The target is a DUF4142 domain-containing protein, and the starting design is a 75-residue minibinder with two helices.

Target sequence: MFAKFSTAVAAVCLLTMPAFAQGAKLTDPQIAHIAYTAGVIDVTAARQALTKSQNKEVRAFADDMVRDHEAVNKQALDLVKKLKVTPEDNDTSRALTKQAADKQAELAKLSGPAYDKAYVANEVAFHKVVDDALAKQLIPSASNAELKGLLETGLKIFEGHLQHAEHALAGLK

Starting design: EEEEEELDEEELEALKAALKANQDRMDEVLEQMNEVMKSKGIDPEEAEEKLQALLAIYGILSAPEKAYLEIIEKN

In silico complex, binder last:
Amino acid sequence: MFAKFSTAVAAVCLLTMPAFAQGAKLTDPQIAHIAYTAGVIDVTAARQALTKSQNKEVRAFADDMVRDHEAVNKQALDLVKKLKVTPEDNDTSRALTKQAADKQAELAKLSGPAYDKAYVANEVAFHKVVDDALAKQLIPSASNAELKGLLETGLKIFEGHLQHAEHALAGLK
Amino acid sequence: EEEEEELDEEELEALKAALKANQDRMDEVLEQMNEVMKSKGIDPEEAEEKLQALLAIYGILSAPEKAYLEIIEKN
């Protein structure tokens, strides 16, 4: 069942995206806030999965998410303290936070294999968007070399997580 | 307590409801993008930030829609 709803509006938005992408500049405090927020979202999602899933592979993936993102988030907090930079809230951080809360509520209504499949599918989607944002927006916009380096490390970790999530999803289908 | 790939009837209906909720949020995001693009007097940099955020959210929603549909059709 392939609904054609919203296709025309989506196509128009995609065609105009490059012109809008040229206007905004992210500051290092905003970049740090976005990256930290993405990590918190993943830890929160993984902790829900650890309460709901009995699938050993899903739970192993979720354990890795908690471990790796908490480690990177700690490095990020240590760095902003060293640089005396206060992470700054922004439209992207707020949109990510709202979407994550809505998704967590949506997934909470699922159980068993349906939960497992949906959780991993959503993690694939989330990591694809975040990896793209890191590579094309956050890393190029970062001014401080240490922040840029941490973002590059984070991107490599997220790319590994994406591959792990894609593998897990394929095993669930 | 074995892991199963197929969904029972209750799980399938819950996933269809989750798909519906996901599709409704996609439509809401598209409407919000349209509202930003039609806004008069909005600071162009503010509009850009809002559109970039909304486009990211649309991307996060569109991939699970396909996955949900594939899972539902398989069962």

The binder's second helix lies across a largely nonpolar surface, with I57 against target A95, L96 and Q99, and I60 against target Q99, F126 and V129. Its first helix makes polar contacts with target K103 and E106, while its N-terminal loop rests on target P113, A114 and K117.

All structures and binding outcomes here are computed, and none has been checked by experiment. Each step mutates the template, meaning the best design so far, and is compared with it.

## Step 1

What do E5N and L55S do to the starting design?

Prediction: The variant is a much poorer predicted binder. In the template, the backbone of loop residue E5 hydrogen-bonds to target K117, and L55 in the second helix packs against target M17. The variant cannot be placed reliably, so contacts do not explain the drop.

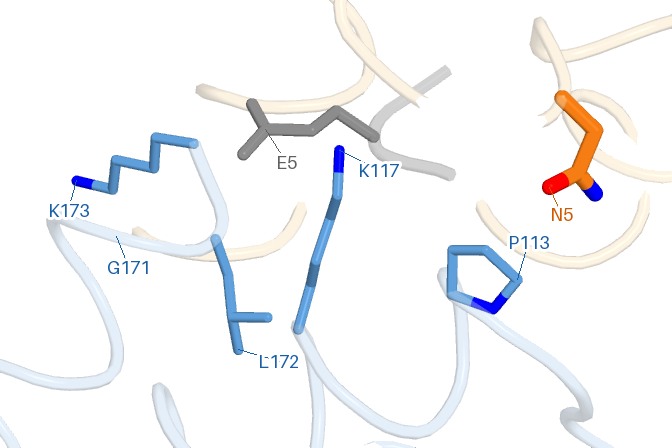
E5N overlaid on the template pose near target K117 and L172, with the old side chain gray, the new one orange and target residues blue. Dashes in these pictures mark polar contacts in a single prediction; the text follows the consensus of the predictions, so the two can differ.

## Step 2

How does the design fare with E6I and E48D?

Prediction: Computed binding falls sharply. Binder E6 only grazes target P113, while E48 rests on target F20 and A24 and hydrogen-bonds to the target's A21 backbone. With no trustworthy pose for the variant, neither mutation can be singled out.

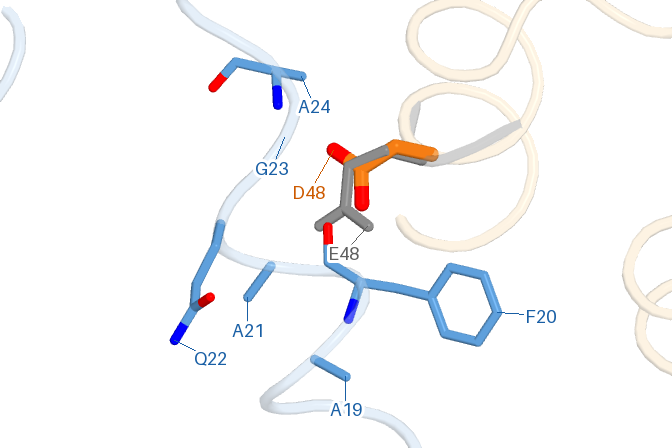
E48D overlaid on the template pose, beside target F20, A21 and A24.

## Step 3

What follows from E11M and I60L?

Prediction: The calculation strongly disfavors the pair. The template's E11, in the first helix, meets target A114, and its I60 sits against target Q99, F126 and V129. Leucine's different branching may fit less well there, but the variant's placement is too uncertain to tell.

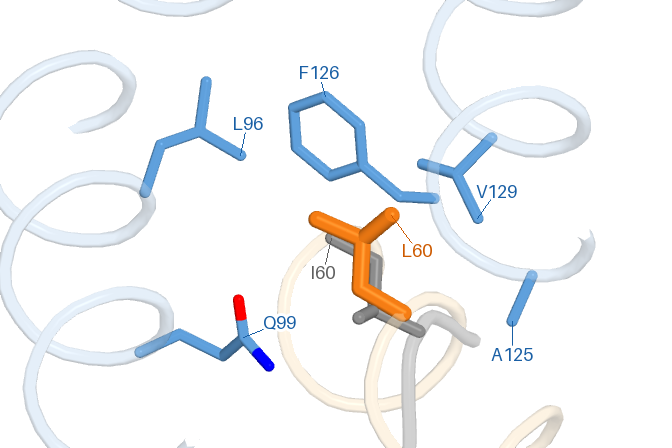
I60L overlaid on the template pose, near target Q99, F126 and V129.

## Step 4

What happens with A56L and P64M in the second helix?

Prediction: This is a much better predicted binder, and it becomes the template. Binder A56 hardly reaches target V129, whereas leucine packs against both V129 and L96. Methionine keeps proline's contacts with target N122 and A125 and adds A118 and A121.

Fuller nonpolar packing probably helps, as may removing a proline from a helix, though the two mutations are not tested apart. The gain comes despite binder Y68 losing its hydrogen bond to target N122.

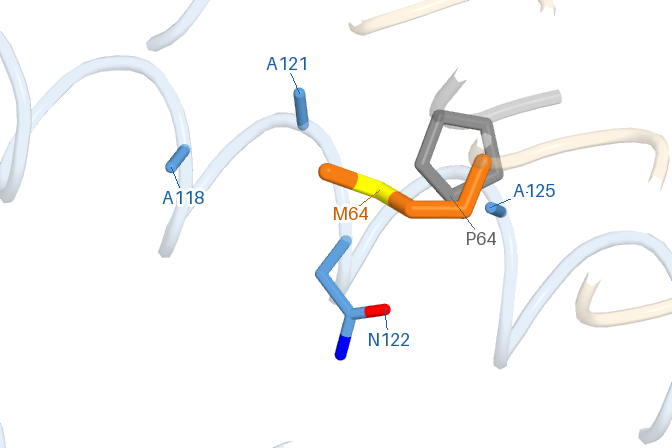
P64M with target A118, A121, N122 and A125.

## Step 5

How do E5N, E49Q and L55S affect this template?

Prediction: Computed binding goes up, and all three are carried forward. Binder N5 keeps the backbone hydrogen bond to target K117, adds one to the target's G171 backbone and touches target L172. E49Q removes a negative charge near target D91, plausibly easing repulsion. Binder S55 retains target M17 but loses leucine's contacts with C13 and L14.

Two of these mutations also appear in step 1, so their effect seems to depend on the surrounding sequence.

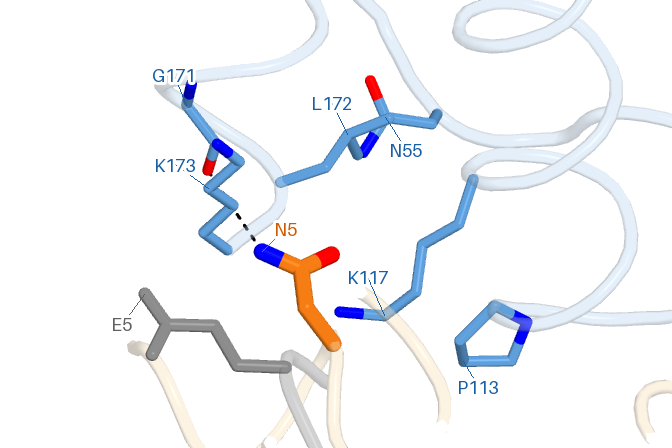
E5N with target K117, G171 and L172.

## Step 6

What is the effect of A14D and A67L?

Prediction: The variant outperforms the template in silico and replaces it. Binder A67 merely brushes target A121, but leucine settles against target A121, V124 and L169, extending the second helix's nonpolar contact. Binder D14 stays marginal, near target K109 and L110. The leucine is the likelier contributor, although it is not tested alone.

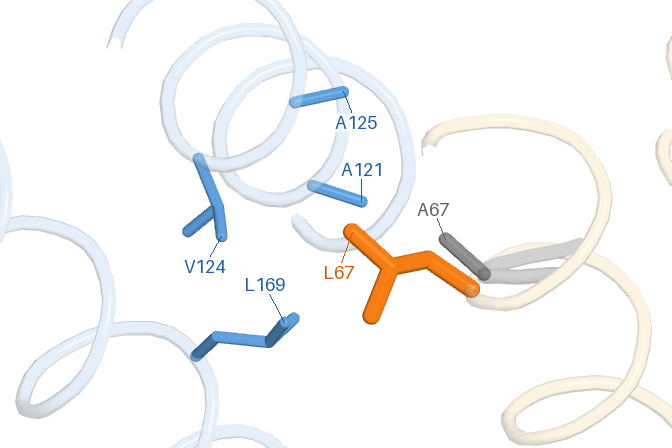
A67L with target A121, V124, A125 and L169.

## Step 7

What comes of the alanine mutations E48A and S55A?

Prediction: Computed binding holds roughly steady, and the template stays. Binder A48 keeps the contact with target A24 and adds F20. Position 55, by now without a lasting contact, only skims target L14 as alanine. Neither polar side chain appears essential.

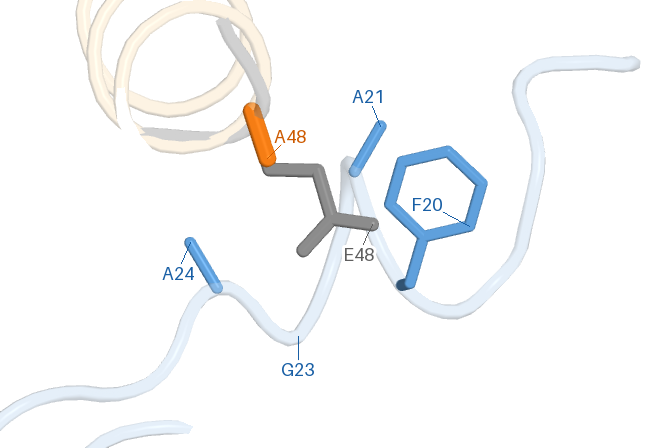
E48A with target F20, A21, G23 and A24.

## Step 8

How does the calculation treat E4M and G59Y?

Prediction: It shows no real preference, so neither is kept. Binder position 4 grazes target P113 either way. Glycine 59 scarcely meets target V129, while tyrosine packs against target L14, P18 and V129 and hydrogen-bonds to the target backbone at L14 and M17. Why these additions bring no gain is unclear.

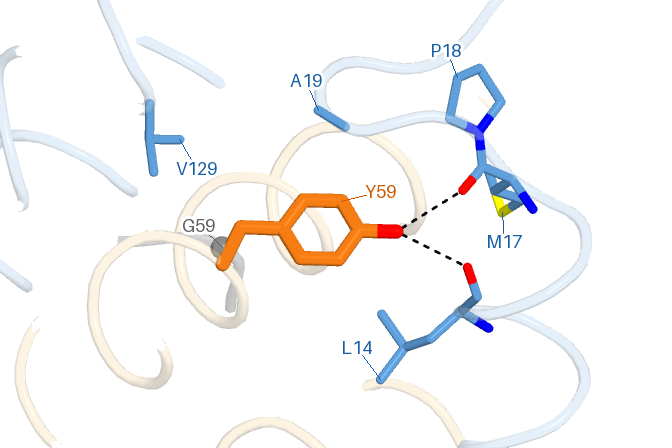
G59Y with target L14, M17, P18 and V129.

## Step 9

What about Y58A with A63R?

Prediction: The variant performs about as well in silico, leaving the template in place. Binder position 58 has no lasting target contact before or after. Binder R63 keeps alanine's contact with target A125 and reaches K128, where two neighboring positive charges may offset the added packing.

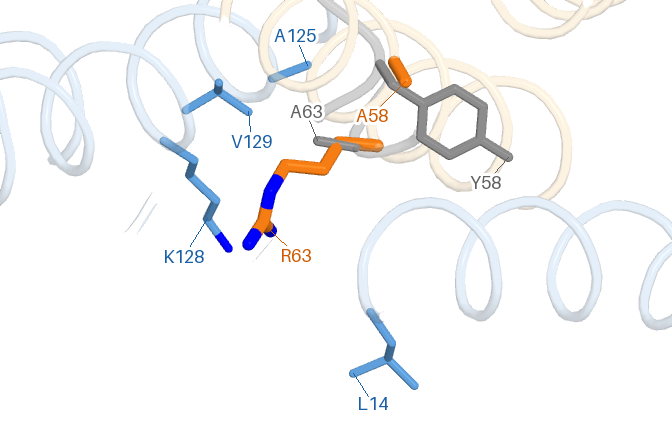
A63R and Y58A with target L14, A125, K128 and V129.

## Step 10

What do L15V and L30F do in the first helix?

Prediction: Computed binding hardly moves, and the template is retained. The shorter valine keeps target A114 but loses L110. Phenylalanine reaches target V9, where leucine had no steady partner, and binder M33 picks up target C13. These changes may cancel or simply matter little.

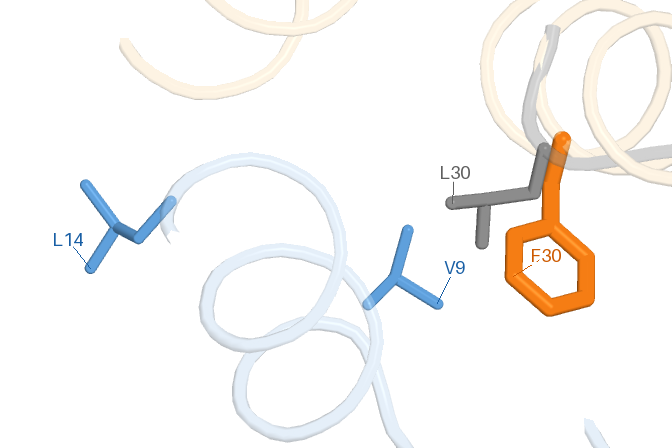
L30F with target V9 and L14.

## Step 11

How do L7I, E46R and Q49H work together?

Prediction: The result is a comparable predicted binder and is not adopted. Isoleucine preserves the loop's packing on target P113, A114 and K117. Binder positions 46 and 49 go from brushing target D91 to packing against it, and R46 forms a salt bridge with it. However, R46 lies near the positive target R94, and binder K50 loses its own bridge to D91, suggesting an even trade.

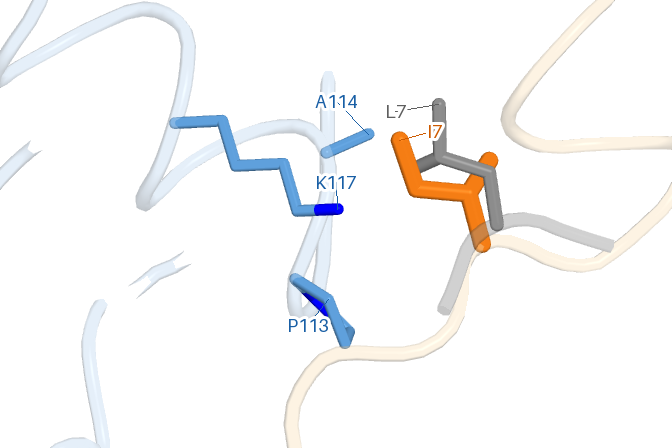
L7I with target P113, A114 and K117.

## Step 12

What happens with L7W, Q52M and Y68D?

Prediction: The variant underperforms badly in silico. Tryptophan gives up leucine's packing and barely reaches target K117, while binder N5 loses its hold on target K117 and L172. Methionine adds target L26 but cannot keep glutamine's hydrogen bond to target Q137.

Aspartate loses tyrosine's packing and hydrogen bond with target E106, an acid likely to repel it. Any of these losses could contribute.

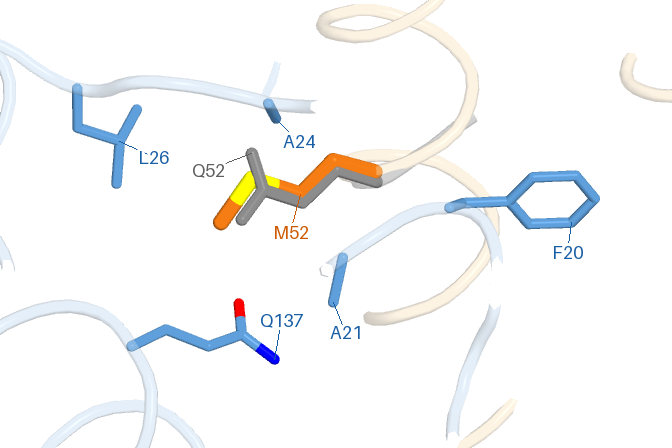
Q52M with target A24, L26 and Q137.

## Step 13

How does the binder respond to E48W and K50D?

Prediction: Computed binding drops steeply, and the binder adopts a different pose. Position 48 leaves target A24, with tryptophan landing on target K109. K50D replaces a salt-bridge partner of target D91 with a like charge that makes no steady contact. Bulk or repulsion could each unsettle the original arrangement.

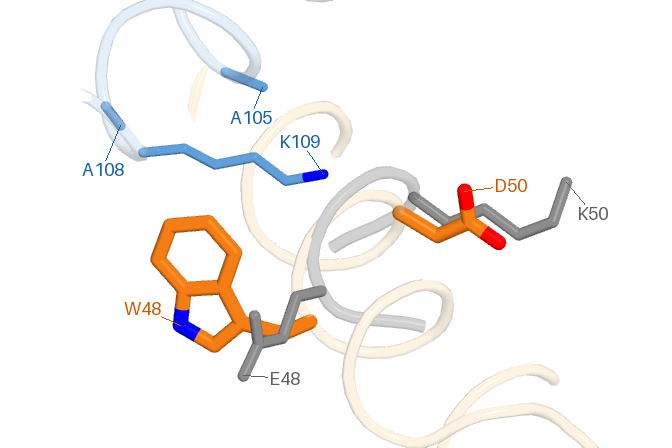
E48W and K50D near target A105, A108 and K109, with the old binder overlaid on the new pose.

## Step 14

What results from A21G, S55G and I60M?

Prediction: The calculation rates both designs about equally, so the template stands. Binder position 21 still only grazes target E106, and position 55 remains free. Methionine keeps isoleucine's contacts with target F126 and V129 and adds L96, suggesting that a flexible nonpolar chain also fits.

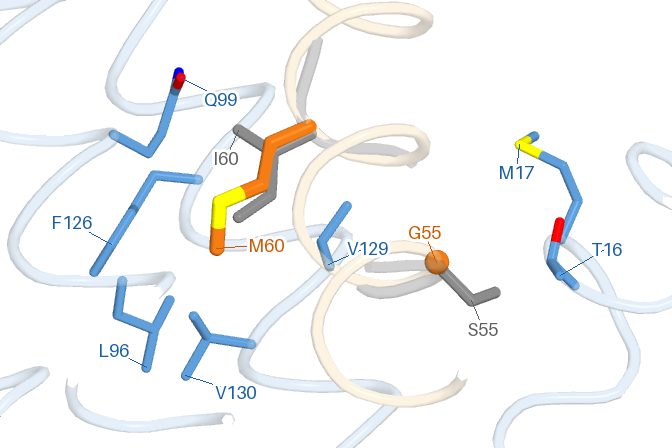
I60M and S55G with target residues including L96, F126 and V129.

## Step 15

What do E46Q, A53S and L61V change?

Prediction: Computed binding is essentially level, and none is carried forward. Serine keeps alanine's packing on target D91 and T92 and adds hydrogen bonds to T92. Possibly offsetting this, valine nearly loses leucine's contact with target Q99, and binder K50 loses its salt bridge. Binder position 46 stays at the edge of target D91.

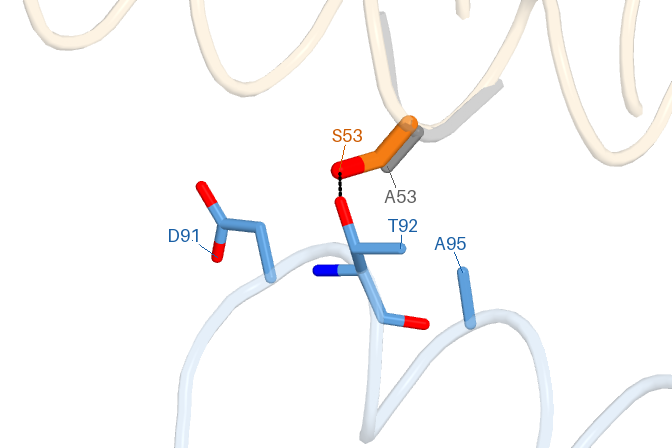
A53S with target D91, T92 and A95.

## Step 16

How does the design fare with R25S and L56I?

Prediction: It is about as good a predicted binder, and the template remains. Serine gives up a salt bridge to target D102 but also removes a like charge near target K98. Isoleucine trades leucine's packing on target L96 and V129 for lighter contacts that extend to T92, A133 and Q137.

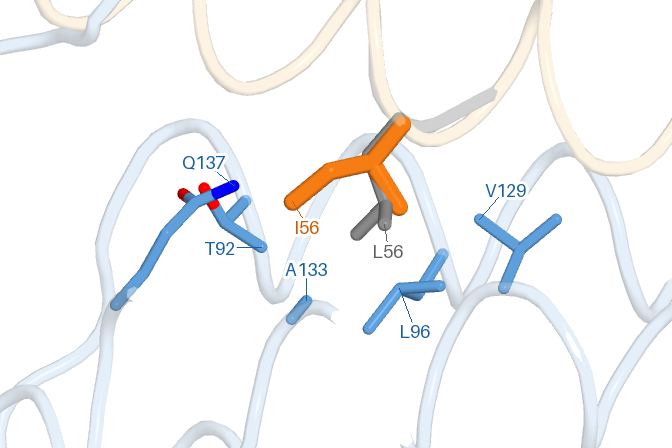
L56I with target T92, L96, V129, A133 and Q137.

## Step 17

What is the effect of I57L and I60K?

Prediction: The pair is heavily disfavored by the calculation. In the template, I57 packs against target A95, L96 and Q99, and I60 against target F126 and V129. Burying lysine's charge on that nonpolar patch is probably costly, but no dependable pose emerges, and I57L may share the blame.

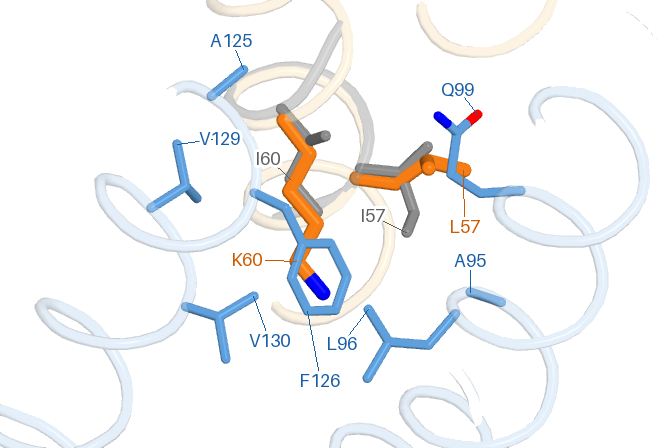
I60K and I57L overlaid on the template pose, near target L96, Q99, F126 and V129.

## What the target wants

The best design is the template from step 6, a far better predicted binder than the start. It carries E5N, A14D, E49Q, L55S, A56L, P64M and A67L.

Final design: EEEENELDEEELEDLKAALKANQDRMDEVLEQMNEVMKSKGIDPEEAEQKLQALSLIYGILSAMEKLYLEIIEKN

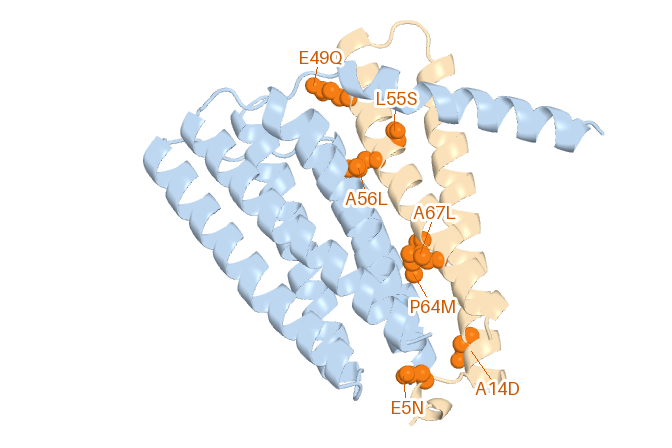
The whole final complex, with the target pale blue, the binder pale orange and side chains that differ from the start as orange spheres.

The predictions favor a nonpolar face along the binder's second helix. That means leucine or isoleucine at 56 and isoleucine at 57 against target L96, and isoleucine or methionine at 60 against target F126 and V129. Further along, methionine at 64 and leucine at 67 cover the patch around target A121.

Around that core, the favored designs keep leucine or isoleucine at binder position 7 on target P113, A114 and K117. They also retain hydrogen bonds from binder Q52 to target Q137 and from Y68 to target E106. Binder positions 4, 21, 25, 58 and 59 tolerate the substitutions tried.

The predictions argue against acids facing target D91 or E106, tryptophan at binder positions 7 or 48, and lysine or even leucine at 60. Each caution is an inference from mutations made in combination.